The target is a DUF4325 domain-containing protein from Paenibacillaceae.

Target sequence: MGSYTIHVDHINKVINCKVAGSFSAEDGTASIEAYQRTISSFTVSEYDIDIDCTKLRVTKPSLLPMLEGFFLMYKADGFKRIIFRVSNNRIVKMQLNRIALKAELTNLEIIEEELK

Starting nanobody, numbered sequentially along the chain: EVQLVESGGGLVQPGGSLTLSCAASGFTVSTYNMAWYRQAPGKKRELVAGISRKGVTIYMDSVKGRFTISRDNAKNSVYLQMNSLRAEDTAVYYCATSLSGNSFAFMFTGKADLWGQGTLVTVSS

Predicted structure:
């Protein structure tokens, strides 16, 4: 089961997201709808989006298009920077890197966090 | 009243080209995120391409490199240039937007709140 949380920090102009677990298609759709509700009332061009993926599990191949959808959504909404924080899970890191390249994100940073 | 009207569909040979137009009335296209969808017989409606109000374009893999979305603000219209057409591109093509939100997210949920009537593209093989 996947989880998604989102919090807007208007003072620092950062949208903080946390994604964890194994996402289903239903989890992905619910997450997109929560995101849409959160950012519907303001313009994000001066905001960073910072996504903590350190507890995200490997995405099933059949759901990789959904993961690409998130990346394309962030690209199209026009954030100042897109930051992914990943664990040392090499498969998850590879999935995120492959999808980021496929989506042609130019303002993306992937930061590997230490395991605790 | 708000409306989207697609045009430019027709019959083409494989490898051919078509330009679809989406004319908007009752609102200004440049202030909204716009998308093209398609629906082949017996299939779910699927996203093809999108353009954000800031001009960022996205394309699904099946059309990347062959299709180009663009916007003409003076004509209040969005276009889809389709090149190198294949039989699997045969579908009814729809222009869509969400008038109630700022996010591109509606394109991935398919929950646009304004749709055109569609224009048929047939690629004969």
């Amino acid at each position: 089961m996947g989880s998604y949380t989102i919090h807007v920090d208007h003072i620092n102009k950062v949208i903080n997201c946390k994604v964890a677990g194994s996402f289903s298609a239903e989890d992905g759709t619910a997450s997109i709808e929560a995101y849409q509700r959160t950012i519907s009332s303001f313009t994000v061009s001066e905001y960073d989006i910072d996504i903590d993926c350190t507890k995200l599990r490997v995405t099933k191949p059949s759901l990789l298009p959904m993961l690409e959808g998130f990346f394309l959504m962030y690209k199209a909404d026009g954030f100042k920077r897109i930051i992914f924080r990943v664990s040392n899970n090499r498969i998850v890191k590879m999935q995120l890197n492959r999808i980021a390249l496929k989506a042609e994100l130019t303002n993306l940073e992937i930061i590997e966090e230490e395991l605790k | 009243e708000v409306q989207l009207v697609e045009s430019g569909g027709g019959l083409v040979q494989p490898g051919g080209s078509l330009t679809l137009s989406c004319a908007a009335s009752g609102f200004t296209v440049s202030t909204y995120n716009m998308a093209w969808y398609r629906q082949a017989p017996g299939k779910k409606r699927e996203l093809v391409a999108g353009i954000s109000r800031k001009g960022v374009t996205i394309y699904m893999d099946s059309v990347k490199g062959r299709f180009t979305i663009s916007r003409d603000n003076a004509k209040n219209s969005v276009y889809l240039q389709m090149n190198s057409l294949r039989a699997e591109d045969t579908a009814v093509y729809y222009c869509a937007t969400s008038l109630s939100g700022n996010s591109f997210a509606f394109m991935f949920t398919g929950k646009a709140d304004l749709w055109g009537q569609g224009t048929l593209v047939t690629v004969s093989s």

All structures and effects on binding described here are computed predictions, not laboratory measurements.

In the first step, the F106L variant is predicted to recognize the target more poorly than the starting nanobody. The binder's Phe106, in CDR3, only grazes the target's Gln36, yet with leucine there the nanobody has no reliable placement. So light a contact does not explain the loss, though the ring may help shape the loop. Phe106 stays.

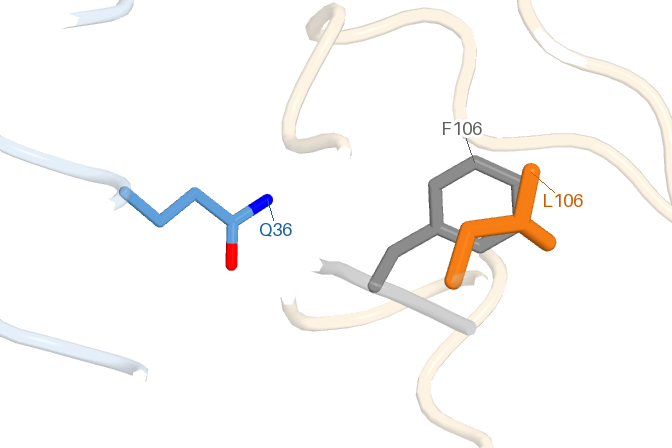
F106L overlaid on the earlier pose near the target's Gln36, with the old side chain gray, the new one orange and the target blue. Throughout, dashed lines are the polar contacts of just the one model drawn; a bond that most other predictions lack is treated as absent in the text.

After K54R and T109L, predicted binding improves. In CDR2, Lys54 only brushes the target's Thr43 and Ser45, whereas arginine rests against its Gly78. In CDR3, Thr109 touches the target's Ile32, and leucine extends that contact to Glu33. A larger nonpolar side chain plausibly covers this stretch of helix better, but the step does not separate the two substitutions. Both are carried forward.

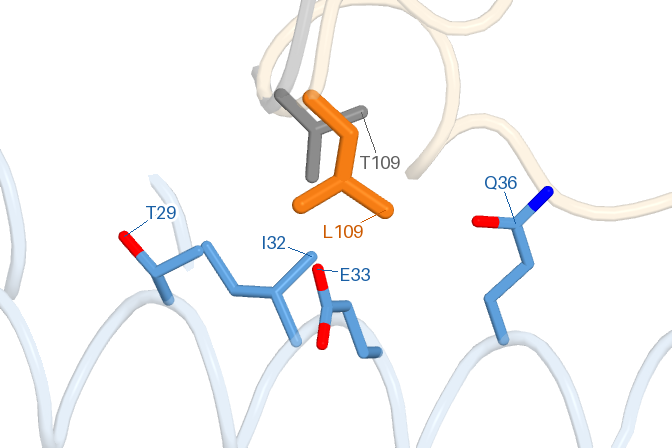
T109L beside the target's Thr29, Ile32, Glu33 and Gln36.

S52V and L109Y are evaluated next, and the result is a far looser predicted binder than the best design so far. Beforehand, Ser52 in CDR2 lies against the target's Ala76, and Leu109 against its Ile32 and Glu33. Afterward, no dependable pose emerges. Either the branched valine or the bulky tyrosine could crowd a close fit, and neither is kept.

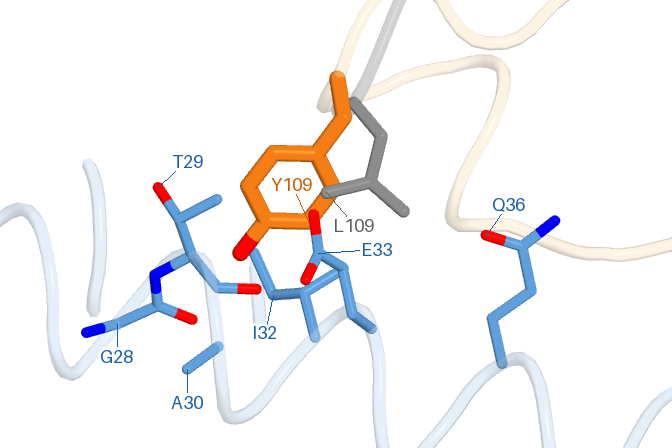
L109Y overlaid on the earlier pose, near target residues including Thr29, Ile32 and Glu33.

The modelled consequence of I58M is weakened binding. Ile58 in CDR2 sits against the target's Leu72, as does methionine, and the binder's Leu109 even gains a contact with the target's Thr29. The contacts therefore do not account for the decline, though the stiffer, branched isoleucine may fit better. Ile58 is retained.

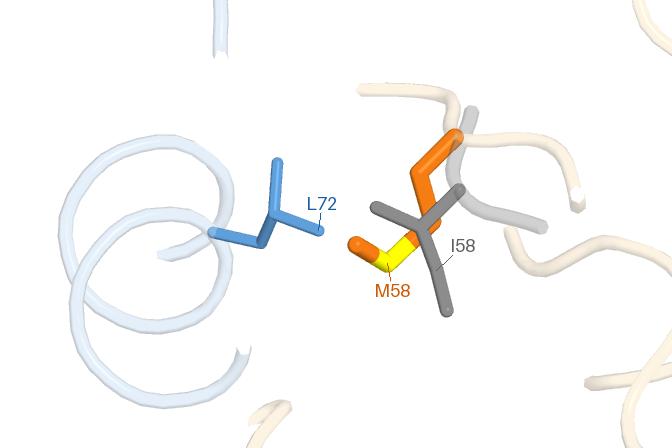
I58M next to the target's Leu72.

Three substitutions are made together: R54F, A105L and F106L. The expected outcome for binding is a steep decline. The original residues meet the target at Gly78 (from Arg54) and Gln36 (from Ala105 and, faintly, Phe106), while the variant cannot be placed with confidence. F106L is already unfavorable alone in the starting design, so the other two cannot be judged separately. All three are dropped.

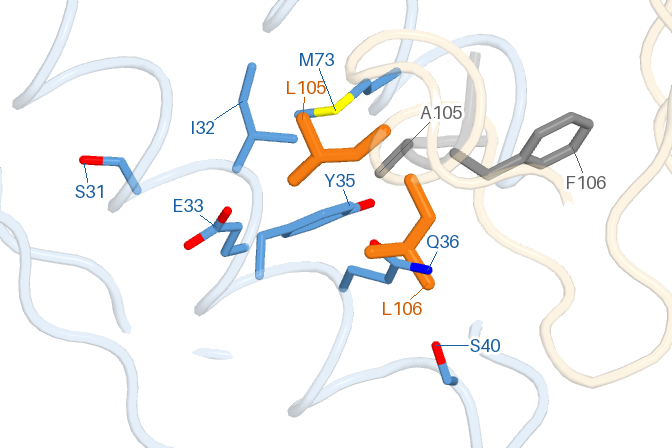
A105L and F106L overlaid on the earlier pose, near target residues including Ile32, Tyr35, Gln36 and Met73.

In the variant with I58A and A105Y, predicted recognition is far poorer. Ile58 normally leans on the target's Leu72, and Ala105 in CDR3 on its Gln36, but now no convincing complex forms. Alanine at 58 may leave a nonpolar gap, while tyrosine at 105 may be too large to lie against the helix. Either could be responsible, and the pair is discarded.

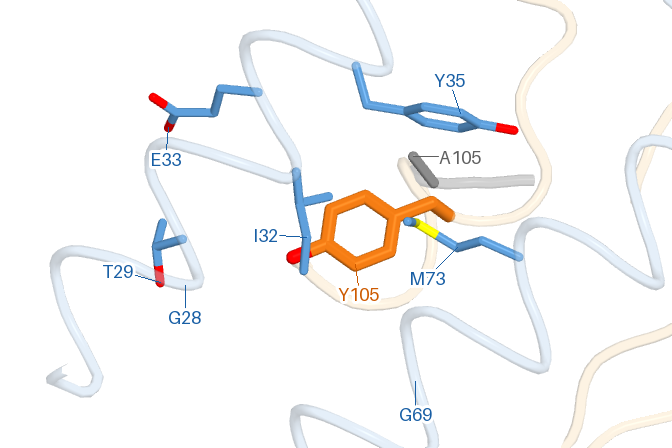
A105Y overlaid on the earlier pose, near target residues including Ile32, Tyr35, Gly69 and Met73.

Following S52T and F108H, computed binding is greatly reduced. Ser52 contacts the target's Ala76, and Phe108 in CDR3 covers its Gly69 and Met73, whereas the variant's placement is uncertain. Histidine brings polarity to a nonpolar patch, and threonine, like valine earlier, adds a branch at 52. Both are plausible causes, and neither substitution is adopted.

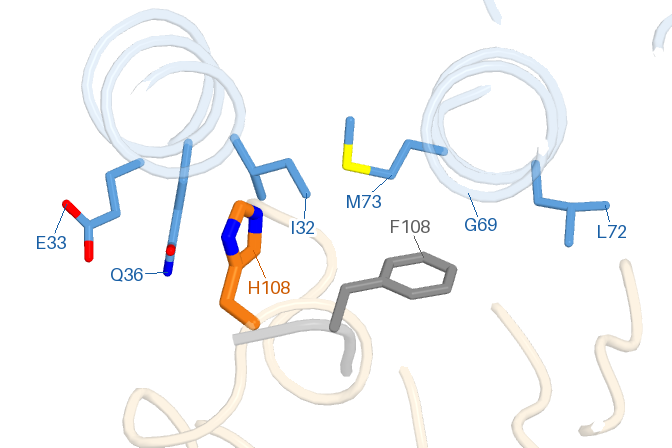
F108H overlaid on the earlier pose, near target residues including Gly69, Leu72 and Met73.

The next step evaluates R54G, and the variant is predicted to bind about as tightly as the best design so far. Arginine's contact with the target's Gly78 disappears, and glycine makes no lasting contact in its place. That contact thus seems dispensable, which suggests that T109L supplies more of the earlier gain than K54R. With nothing gained, Arg54 stays.

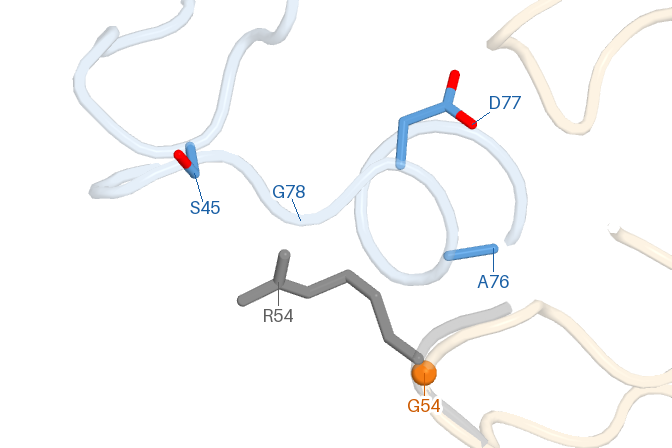
R54G near the target's Ser45, Ala76, Asp77 and Gly78.

The predicted consequence of V56L is weaker binding. Valine and leucine at this CDR2 position both lie against the target's Lys75 and Ala76, but the variant loses a salt bridge between the binder's framework Lys64 and the target's Glu68. The longer side chain may nudge the neighboring surface out of place, although the lost bridge need not be the cause. The substitution is set aside.

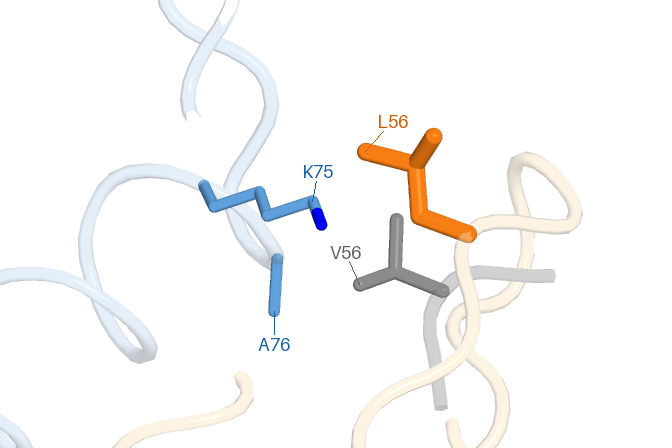
V56L beside the target's Lys75 and Ala76.

A single substitution follows: F108M. The computed outcome for binding is an improvement. Methionine meets the target's Gly69 and Met73 just as phenylalanine does, and the binder's Ala105 gains a contact with the target's Tyr35. A flexible nonpolar chain may follow the shallow surface over a helix glycine better than a rigid ring, letting CDR3 settle. The bridge from Lys64 to the target's Glu68 is lost here too, so it appears inessential. Met108 is carried forward.

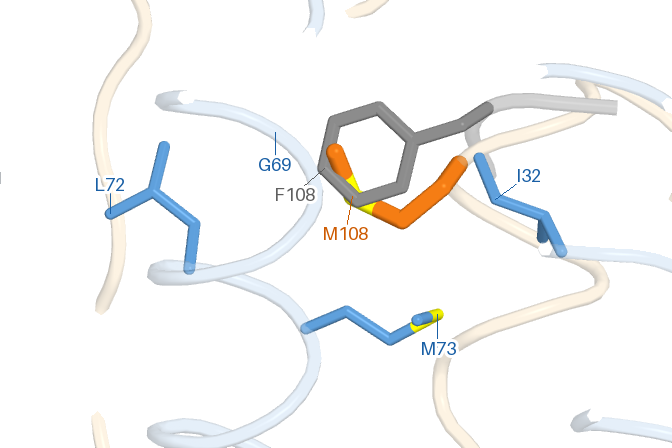
F108M among the target's Ile32, Gly69, Leu72 and Met73.

In the S103T variant, modelled recognition is much poorer. Ser103 in CDR3 nestles against the target's Ile39 and hydrogen-bonds to its Asp77. Threonine keeps the hydroxyl but adds a methyl group, and no trustworthy pose results. The loop, with its present sequence, may be unable to accommodate that branch. Ser103 remains.

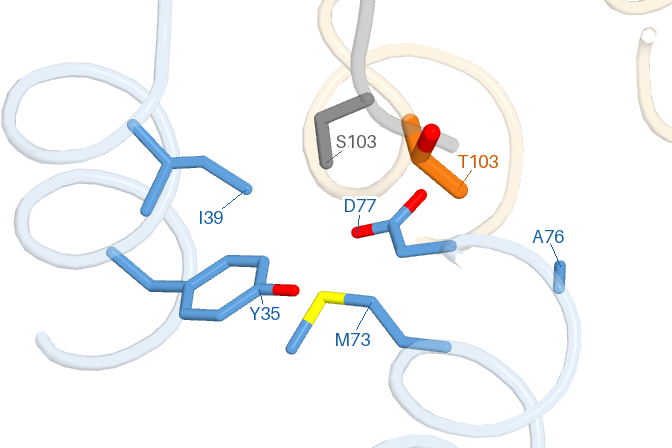
S103T overlaid on the earlier pose, near target residues including Tyr35, Ile39 and Asp77.

After N102L, F106L and M108F, predicted binding falls sharply, and the nanobody shifts on the target. In CDR3, position 102 trades faint contacts with the target's Ser40, Phe42, Thr43 and Asp77 for a faint one with Gln36. Position 106 moves from the target's Gln36 to Ile32, and position 108 from its Gly69 and Met73 to Pro65, Glu68 and Leu72. Ser103 loses the target's Ile39 and Asp77 and meets its Gln36 and Met73 instead.

The binder's Lys64 gains a salt bridge with the target's Glu104, and its Asp61 escapes the like charge of the target's Glu68, but these evidently do not compensate. Earlier steps count against both Leu106 and the return to Phe108, so little can be concluded about N102L. None of the three is kept.

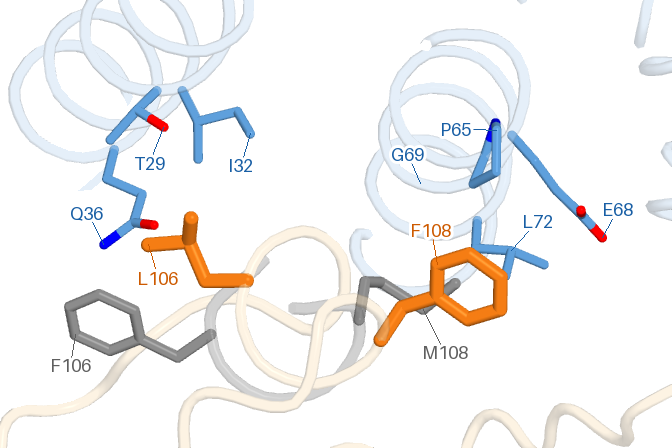
M108F and F106L, with the old binder overlaid on the new pose, near target residues including Ile32, Pro65, Glu68 and Leu72.

F106Y is evaluated next, and it gives a tighter predicted binder than the best design so far. Phe106 by now rests on the target's Gln36. Tyrosine keeps that contact and reaches Glu33 as well, while the binder's Ser103 gains a hydrogen bond to the target's Gln36. Unlike leucine, tyrosine preserves the aromatic ring, and its hydroxyl probably suits this polar side of the helix. Tyr106 is carried forward.

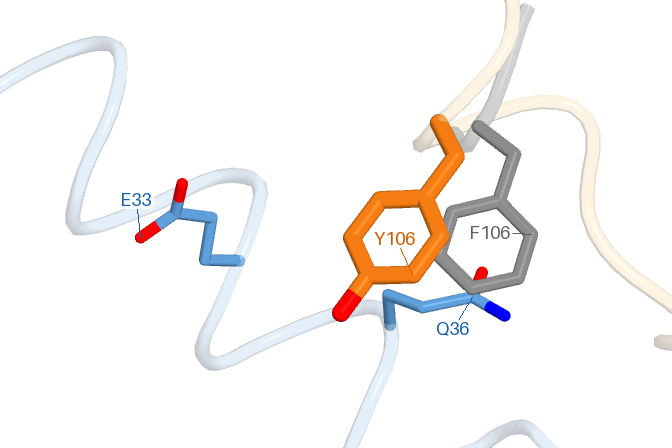
F106Y beside the target's Glu33 and Gln36.

The expected consequence of V56I, G101S and N102L together is strengthened binding. Ile56 touches the target's Lys75 but, unlike valine, not Ala76. In CDR3, Gly101 only skims the target's Ser40, whereas serine hydrogen-bonds to its Gln36, a partner that Ser103 gives up. Asn102 hydrogen-bonds to the backbone of the target's Ser40. Leucine makes such a bond through its own backbone and also lies along the target's Ser40, Ser41 and Phe42. Fuller coverage of that loop may help, but no one substitution can be credited. All three are carried forward.

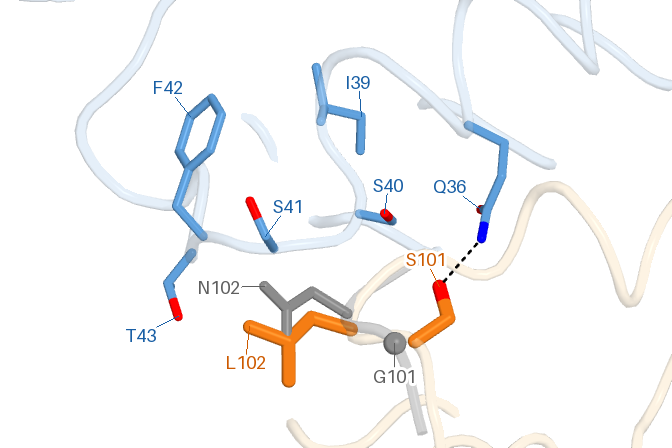
N102L and G101S near target residues including Gln36, Ser40, Ser41 and Phe42.

An earlier substitution is now made in this new background: S103T. The predicted outcome for binding is essentially no change. Serine here contacts the target's Ser40 and hydrogen-bonds to its Asp77. Threonine touches the target's Tyr35, Ile39 and Ser40 and bonds to Gln36 instead, while the binder's Ala105 loses the target's Met73. Gains and losses seem to balance, and the contrast with the earlier attempt suggests that tolerance at 103 depends on its neighbors. Ser103 stays.

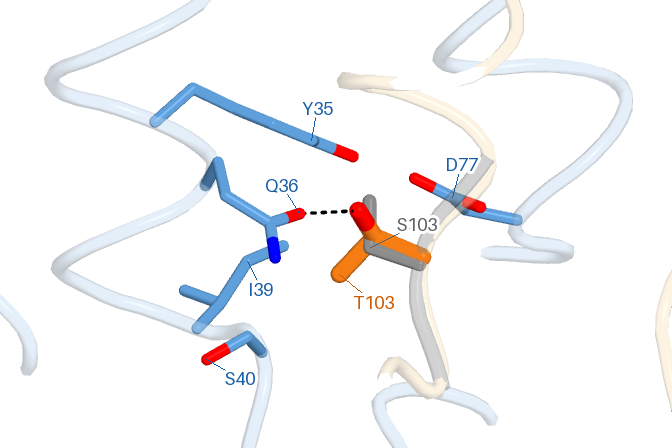
S103T among the target's Tyr35, Gln36, Ile39, Ser40 and Asp77.

In the T31S variant, predicted recognition is about the same. Neither threonine nor serine at this CDR1 position makes a persistent contact with the target, which probably explains why removing a methyl group matters so little. Thr31 is retained.

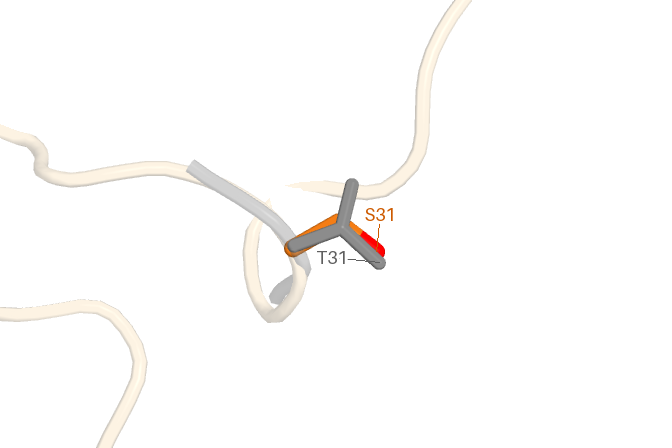
T31S, with no target residue close enough to be drawn.

The best design overall carries K54R, V56I, G101S, N102L, F106Y, F108M and T109L. It is predicted to bind far better than the starting nanobody, with a confidently modelled interface.

Final sequence: EVQLVESGGGLVQPGGSLTLSCAASGFTVSTYNMAWYRQAPGKKRELVAGISRRGITIYMDSVKGRFTISRDNAKNSVYLQMNSLRAEDTAVYYCATSLSSLSFAYMMLGKADLWGQGTLVTVSS

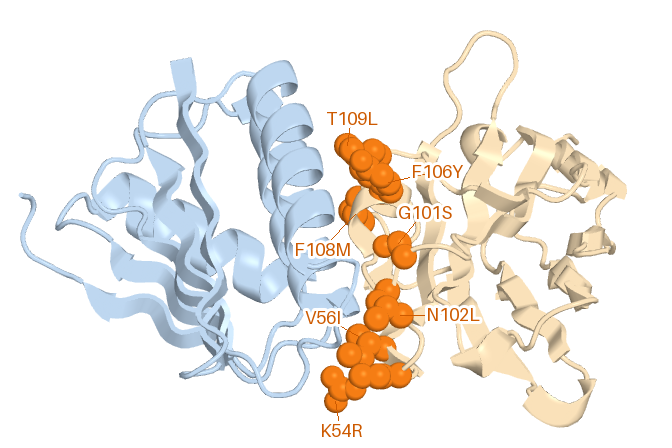
The whole final complex, with the target pale blue, the binder pale orange and the side chains that differ from the start as orange spheres.

The predictions favor a binder whose CDR3 spans the target's helical surfaces around Gln36 and Met73. On the nonpolar part, they favor flexible methionine at 108 over the target's Gly69 and Met73, and probably leucine at 109 against its Thr29 and Ile32. A small Ala105 fits among the target's Tyr35, Gln36 and Met73. On the polar side, they favor an aromatic residue at 106, with tyrosine the best of those tried against the target's Glu33 and Gln36. Ser101 and Leu102, favored as a group with Ile56, supply a hydrogen bond to the target's Gln36 and cover its loop from Ser40 to Phe42. The best design also keeps hydrogen bonds from Ser103 and the Phe104 backbone to the target's Asp77, and a salt bridge from Lys111 to its Glu33.

In CDR2, the preferred designs have a small Ser52 against the target's Ala76, valine or isoleucine at 56 against its Lys75, and isoleucine at 58 against its Leu72. Framework Met60, Asp61 and Lys64 add contacts around the target's Leu72, Lys102 and Glu68, though no step varies them. Binder positions 31 and 54 appear to contribute little.

The predictions argue against leucine at 56 or 106 and methionine at 58, and they tolerate threonine at 103 only in the later background. Branching at 52, alanine at 58, bulk at 105, histidine at 108 and tyrosine at 109 also look best avoided, although each is tested only alongside other substitutions.